Scientist: The target is a bacterial protein phosphatase: MQPLFWLEEGELAGSRGPVGQNWDFDELQRSGIGAVLSLADNVAAYWPQSQFEFACIPLPSGEAPLDADLRRCVEQLPKALDFIQRQRAAGLGVLVHCESGQNRTCLLLAYYLMEHGVAPLHAVARIRAVADAAFDSHGWDQFVFDVLYALQE

The starting nanobody, numbered sequentially along its chain, is: EVQLVESGGGLVQAGDSLRLSCTASGRSLIYYTTAWFRQAPGKEREFVSVIILLYDKTDYADSVRGRFSISADSAKNTVYLQMNSLKPEDTAVYYCAVKRIPGKKLKVRPEEMDHWGQGTQVTVSS

The predicted pose of the binder on its target:
């Protein structure tokens, strides 16, 4: 069983980072994933880039959000969403990961839902339904809303 | 929770300049839309100027555009209103107020604001 969760089966998934994991890349590809988006630094070498379209768009790391993290997230999340949308338009499922898969990954997936018409409160709830540890780190349950409301059109 | 303290009001003559300060404590102003409002005797509070620090965006009421300038010093968690070419019509209590950032929208109304300062009096004599 792959260490991922599906937001949209076969099309969009989240996970923790690849360090210390035994990925079956062929099985991952058969499940629909053809692109990988890393929200963590220094992990490109873990992904076979001959099998997957790959991008690294780092978001702030750490257990507790800092004030400066808001500006960085607001800058980077639209770029990360653009990557997802381009790969899905090309017919590829996308795997999003960070380190733990609880904070940065889930933040981007909540933003994806918001940009597809889901209100921020409901977007966060839907992410928690598929990733029960989402936003559990100290301060993240408020920070996700700070970011989503700052990006709301 | 954020708290706001205005300062810099006073009595000046028409044509003079004055700089108001709004210093926040408790939380960084990067999380807020920050605005100045004013209230003349017997009148409703009216919008003067707004700044969104996160996006470096500002706007002004037509009655003050070109005379007033809003700015910020993030290190001091302070927003300023530079008021030039003051007129007797600018006489009012000036209030600093904030609300959660609602994206990139600059239009703000008094009833939308979450926190208010106590106000500072500006009096412009002829």

Colleague: Every structure and binding outcome here comes from a model, not from measurement.

Scientist: We begin with p.Tyr31Trp/p.Leu53Tyr/p.Tyr55Leu. Nanobody Tyr31, in CDR1, hydrogen-bonds to target Asp67 and rests against Asp67, Leu70 and Asp146. In CDR2, Leu53 grazes target Arg71, while Tyr55 lies on Val74 and hydrogen-bonds to the Ala150 backbone. Is this variant predicted to out-bind its parent, the starting design?

Colleague: No, it falls short, and the model cannot place it reliably. Tryptophan may crowd position 31, but any of the mutations could be responsible.

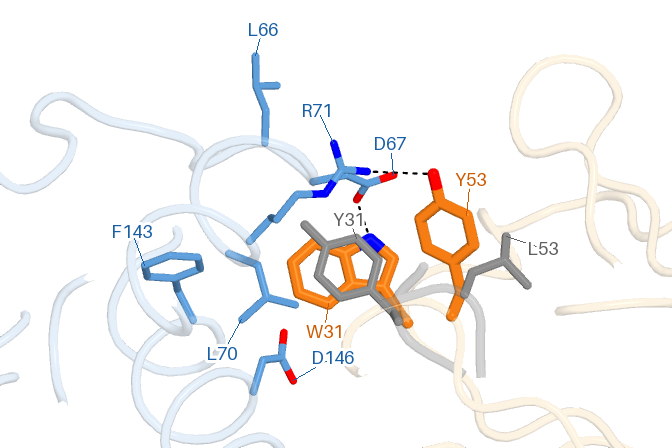
Binder p.Tyr31Trp/p.Leu53Tyr near target Asp67, Leu70, Arg71 and Asp146, with old side chains gray, new ones orange and target residues blue. Dashes in these pictures mark polar contacts in a single prediction; the discussion ignores those that don't recur across predictions.

Scientist: Next is p.Tyr31His/p.Leu53Glu/p.Arg100Asn. Besides revisiting Tyr31 and Leu53, it replaces CDR3's Arg100, which forms a salt bridge with target Asp146. Claim: the predictions make this a better binder than the parent. Agree or disagree?

Colleague: Disagree; it is predicted to bind worse, with no dependable pose. Histidine offers target Leu70 less hydrophobic surface, and asparagine cannot form a salt bridge, though neither is an established cause.

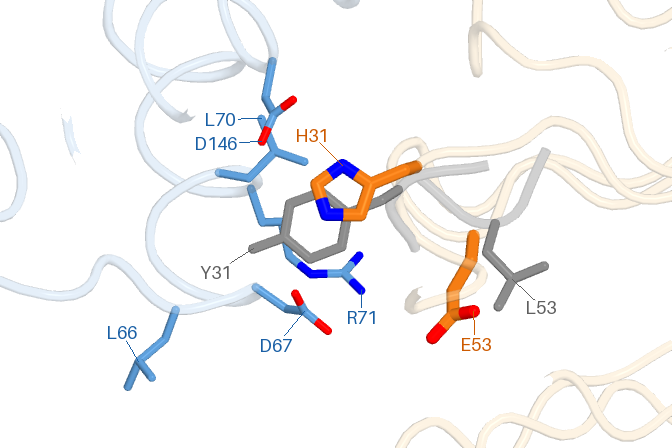
Binder p.Tyr31His/p.Leu53Glu beside target Asp67, Leu70, Arg71 and Asp146.

Scientist: Consider p.Ile30Leu/p.Tyr31Trp/p.Leu54Trp. Binder Ile30, Tyr31's neighbour, brushes target Leu70 and Arg71. Binder Leu54 nestles against Leu70, Arg71 and Val74, with a backbone hydrogen bond to Arg71. Could I order this without expecting to lose binding?

Colleague: No, predicted binding drops, and the placement is uncertain. These tryptophans may be too bulky to share that face of the target helix.

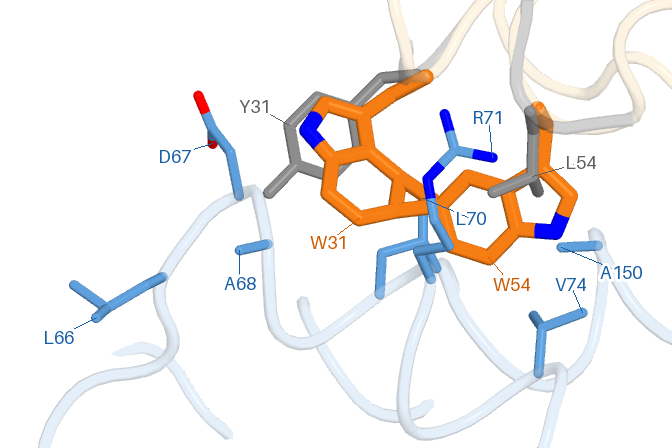
Binder p.Tyr31Trp/p.Leu54Trp overlaid on the parent's pose, near target Asp67, Leu70, Arg71 and Val74.

Scientist: Now p.Ser28His/p.Tyr31Leu/p.Leu54Asp. Ser28 in CDR1 just reaches target Asp67, while Tyr31 and Leu54 both lean on target Leu70. Describe the change in predicted affinity.

Colleague: It falls, and no convincing complex emerges. Losing the ring at 31 and putting a charge beside target Leu70 and Val74 could each spoil the packing. We keep the starting design.

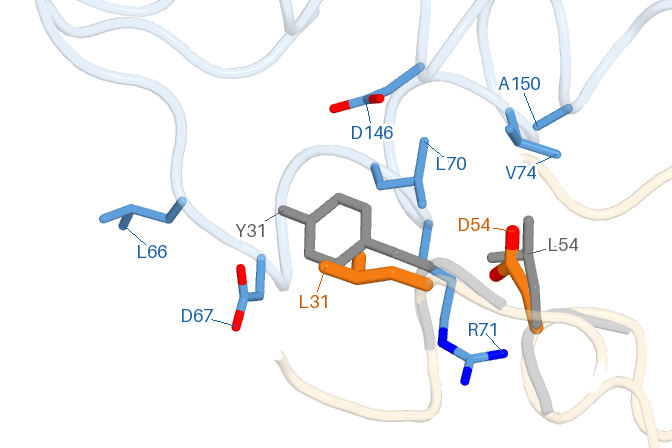
Binder p.Tyr31Leu/p.Leu54Asp superimposed on the parent's pose, with target Asp67, Leu70, Arg71 and Val74.

Scientist: Take p.Tyr31Phe/p.Tyr55Phe/p.Pro102Asn. The binder's tyrosines hydrogen-bond to target Asp67 and the Ala150 backbone, respectively, and CDR3's Pro102 skims target Tyr149 and Gln152. Should we consider this a predicted downgrade?

Colleague: No, it is a large predicted upgrade and becomes the parent. Phe31 still packs against target Asp67, Leu70 and Asp146, Phe55 stays on Val74, and Asn102 touches as lightly as proline did. The tyrosine hydrogen bonds disappear, as does the salt bridge from binder Arg100 to target Asp146. Perhaps the rings matter more than their hydroxyls, which cost energy to strip of water, but no mutation can be credited separately.

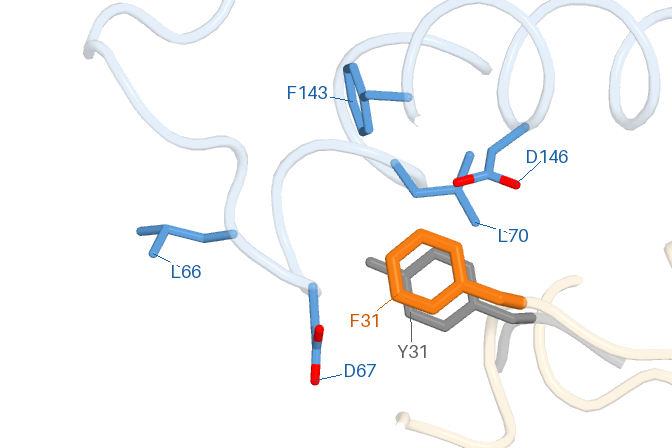
Binder p.Tyr31Phe among target Leu66, Asp67, Leu70, Phe143 and Asp146.

Scientist: What about p.Ile30Val/p.Lys105Arg/p.Glu111Ser? Binder Ile30 now grazes target Asp67, Leu70 and Arg71. In CDR3, Lys105 brushes target Glu153 and Glu111 has no lasting contact. Can this beat the new parent in the predictions?

Colleague: No, it roughly ties, so the parent stays. Val30 settles against target Asp67 and Arg71, Arg105 hydrogen-bonds to the Glu153 backbone, and Ser111 makes no stable contact. Binder Phe31 also reaches target Leu66, but binder Leu54 loses its backbone bond to Arg71. The gains and losses may cancel.

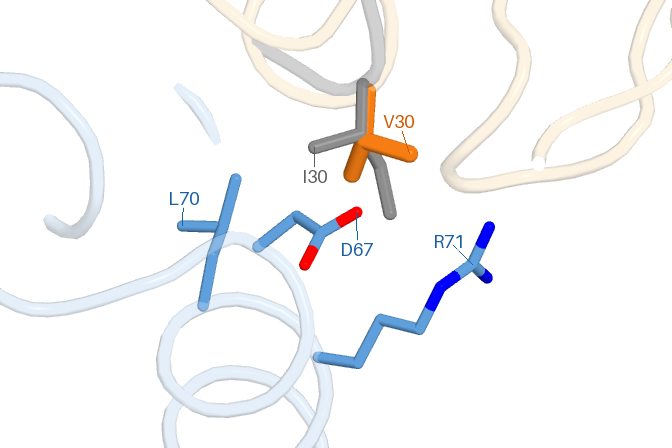
Binder p.Ile30Val next to target Asp67, Leu70 and Arg71.

Scientist: Here is p.Arg27Tyr/p.Ser28Arg/p.Gly103Ala. In CDR1, Arg27 forms a salt bridge with target Asp146, and Ser28 now rests on Asp67. CDR3's Gly103 hydrogen-bonds to target Tyr149, backbone to backbone. I claim this improves predicted binding. Do you agree?

Colleague: I disagree; it is predicted to bind far worse, without a trustworthy pose. Tyrosine cannot replace Arg27's charge, and even alanine might hinder a loop shape that glycine allows.

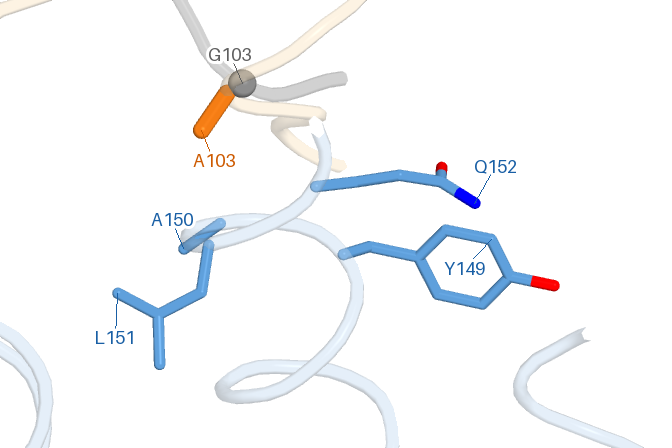
Binder p.Gly103Ala laid onto the parent's pose, by target Tyr149, Ala150 and Gln152.

Scientist: Then p.Arg27Asn/p.Ile30Trp/p.Ile101Asp. Binder Arg27 pairs with target Asp146, Ile30 skirts the helix around Leu70, and CDR3's Ile101 sits on target Ala150. Do the predictions let me order it without worrying about binding?

Colleague: No, binding likely drops sharply, and the model finds no clear docking. Removing a positive charge and adding a negative one may be unwelcome near target Asp146, and aspartate is a poor partner for Ala150's methyl group.

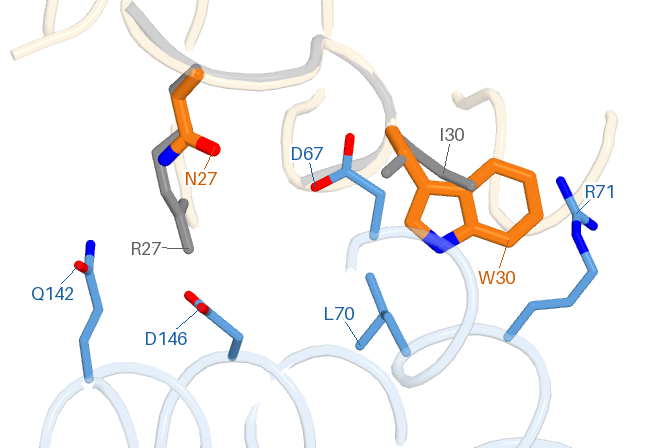
Binder p.Ile30Trp/p.Arg27Asn overlaid on the parent's pose, near target Asp67, Leu70, Arg71 and Asp146.

Scientist: Suppose we take p.Ile30Asp/p.Leu54Met/p.Gly103Ser. Binder Ile30 lies at the edge of target Asp67, Leu54 packs against Leu70 and Arg71, and Gly103 holds the Tyr149 backbone. What happens to predicted affinity?

Colleague: It falls steeply, leaving the pose unresolved. Asp30 could repel target Asp67, or serine could strain CDR3; their effects cannot be separated from methionine's.

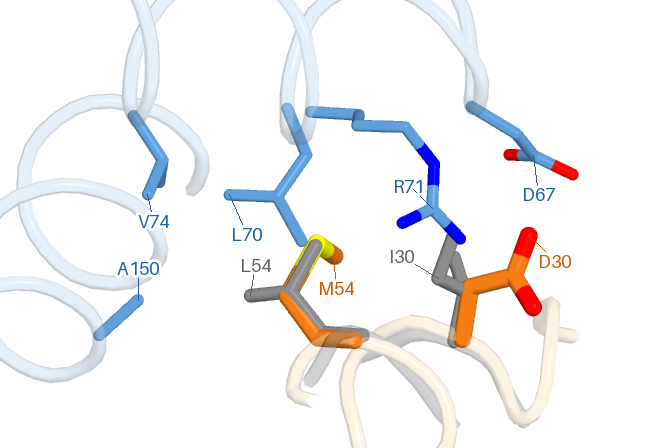
Binder p.Leu54Met/p.Ile30Asp superimposed on the parent's pose, beside target Asp67, Leu70, Arg71 and Val74.

Scientist: Next comes p.Ile30Asn/p.Phe55Val/p.Asn102Ile. Binder Phe55 covers target Val74, while Ile30 lightly meets Asp67, Leu70 and Arg71, and Asn102 skims Tyr149 and Gln152. Would the model call this a downgrade?

Colleague: Yes, a large one, and it cannot settle on a binding mode. Valine may be too short to cover target Val74, although the other mutations could contribute.

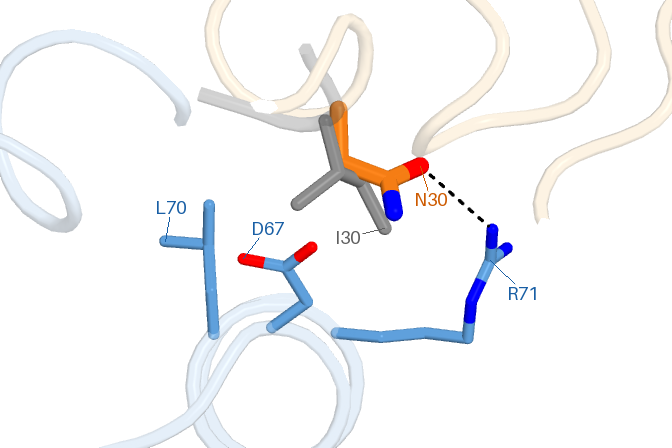
Binder p.Ile30Asn with target Asp67, Leu70 and Arg71.

Scientist: Now p.Leu53Glu/p.Gly103Leu/p.Lys105Arg. Binder Leu53 and Lys105 only graze target Arg71 and Glu153, respectively, and Gly103 bonds to the Tyr149 backbone. Is this expected to out-bind the parent?

Colleague: No, it falls far short, and the predicted pose shifts. Glu53 finds no steady partner, Leu103 bonds to the backbone of target Ala150 instead, and Arg105 brushes Gln152. Binder Phe31 trades target Asp146 for Leu66, while binder Leu54 picks up Asp67 and Phe55 picks up Arg71. A side chain at 103 may push the nanobody into a less favorable position.

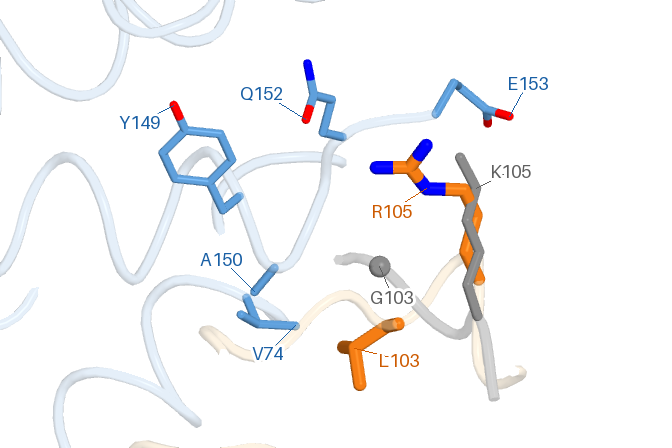
Binder p.Gly103Leu/p.Lys105Arg near target Tyr149, Ala150, Gln152 and Glu153.

Scientist: Consider p.Leu53Lys/p.Arg100Ile/p.Gly103Phe. Binder Leu53 is just in reach of target Arg71. Arg100 now lies against target Tyr149, whose backbone Gly103 holds. My claim is that modelled binding improves. Agree or disagree?

Colleague: Disagree; it comes out much worse, with no credible placement. Lysine may repel target Arg71, and both CDR3 mutations could disturb the fit around Tyr149.

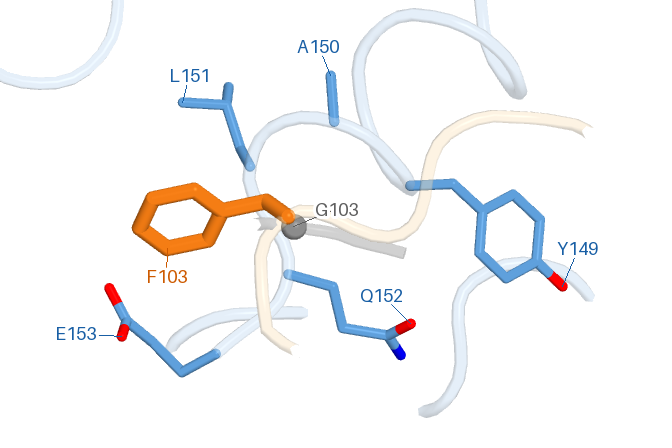
Binder p.Gly103Phe laid onto the parent's pose, with target Tyr149, Ala150, Gln152 and Glu153.

Scientist: How about p.Phe31Tyr/p.Leu54Val/p.Ile101Phe? Binder Phe31 rests on target Asp67, Leu70 and Asp146, Leu54 on Leu70 and Arg71, and Ile101 on Ala150. Can I order this and expect to keep binding?

Colleague: No, predicted binding drops a long way. Yet Tyr31 regains its hydrogen bond to target Asp67, Val54 adds Val74, and Phe101 adds Leu70 and Tyr149. Binder Ile30 packs against target Leu70, and binder Leu53 and Asp56 engage Arg71 through a backbone hydrogen bond and a salt bridge, respectively. However, binder Gly103 loses its bond to target Tyr149. Perhaps the larger Phe101 displaces CDR3; the added contacts evidently do not compensate.

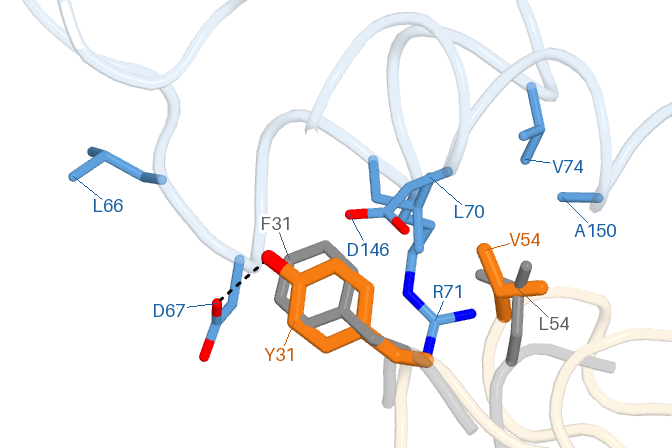
Binder p.Phe31Tyr/p.Leu54Val among target Asp67, Leu70, Arg71, Val74 and Asp146.

Scientist: Take p.Ile30Val/p.Lys99Gly/p.Asp114Glu. Binder Ile30 brushes target Asp67, Leu70 and Arg71, while CDR3's Lys99 and Asp114 have no persistent target contact. How does predicted affinity change?

Colleague: It rises greatly, and this becomes the parent. Val30 packs against target Asp67 and Arg71, binder Phe31 gains Leu66, and binder Leu54 loses its backbone bond to Arg71. Neither Gly99 nor Glu114 steadily touches the target. The same contact changes accompanied Val30 in the round that tied, so they don't explain the gain. The CDR3 mutations might help the loop adopt its bound shape, but that is an inference.

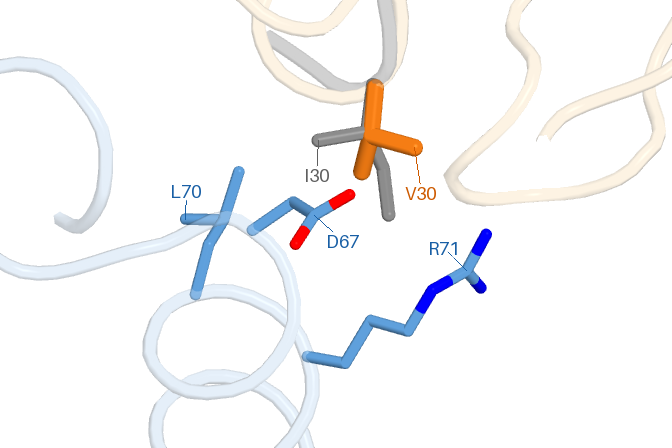
Binder p.Ile30Val against target Asp67, Leu70 and Arg71.

Scientist: Then p.Leu54Ile/p.Phe55Leu/p.Gly103Val. Binder Leu54 lies on target Leu70 and Arg71, Phe55 now spans Val74 and Ala150, and Gly103 bonds to the Tyr149 backbone. Should this count as a predicted downgrade from the parent?

Colleague: Yes, a severe one, with no reliable pose. Losing the ring at 55 or restricting the backbone at 103 could account for it, as might the altered branching at 54.

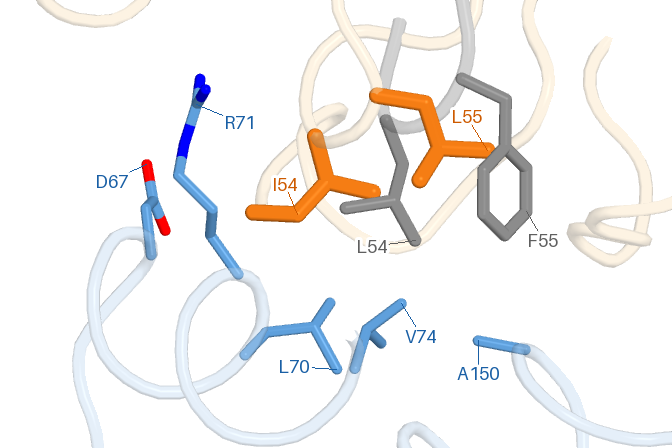
Binder p.Leu54Ile/p.Phe55Leu beside target Leu70, Arg71, Val74 and Ala150.

Scientist: Which design comes out best overall?

Colleague: The one carrying p.Ile30Val/p.Tyr31Phe/p.Tyr55Phe/p.Lys99Gly/p.Pro102Asn/p.Asp114Glu. It has a confidently modelled interface and is predicted to bind far better than the start. Its sequence is: EVQLVESGGGLVQAGDSLRLSCTASGRSLVFYTTAWFRQAPGKEREFVSVIILLFDKTDYADSVRGRFSISADSAKNTVYLQMNSLKPEDTAVYYCAVGRINGKKLKVRPEEMEHWGQGTQVTVSS

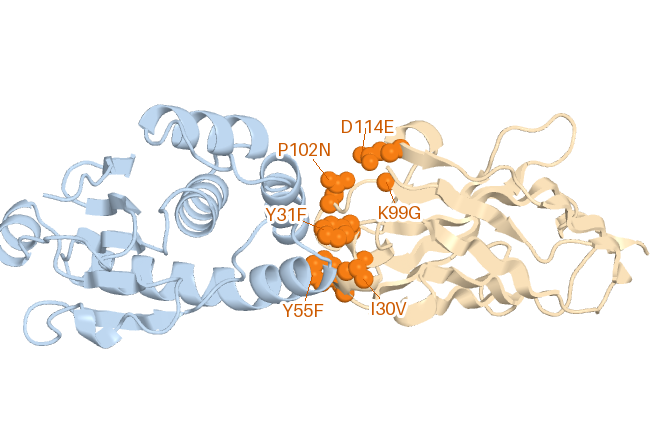
The final complex, with the target pale blue, the binder pale orange and side chains that differ from the start as orange spheres.

Scientist: So what does this target want from a binder?

Colleague: The predictions favor compact hydrophobic packing on its helices, with polar contacts alongside. Binder Phe31 lies against target Leu66, Asp67, Leu70, Phe143 and Asp146. Leu54 covers target Leu70 and Arg71, Phe55 covers Val74 and Ala150, and Ile101 also meets Ala150. Modest side chains suit 28 and 30: serine hydrogen-bonds to target Asp67, and valine packs against Asp67 and Arg71.

They also favor keeping binder Arg27 for its salt bridge with target Asp146, and Arg100 and Gly103 for their hydrogen bonds to target Tyr149. Gly99, Asn102 and Glu114 belong to the favored design, though their roles are unclear.

They disfavor variants with a side chain at 103, a non-aromatic residue at 55, tryptophan at 30, 31 or 54, or aspartate at 30, 54 or 101. Since mutations always came in groups, these are patterns rather than single-residue rules, and extra contacts alone do not assure better predicted binding.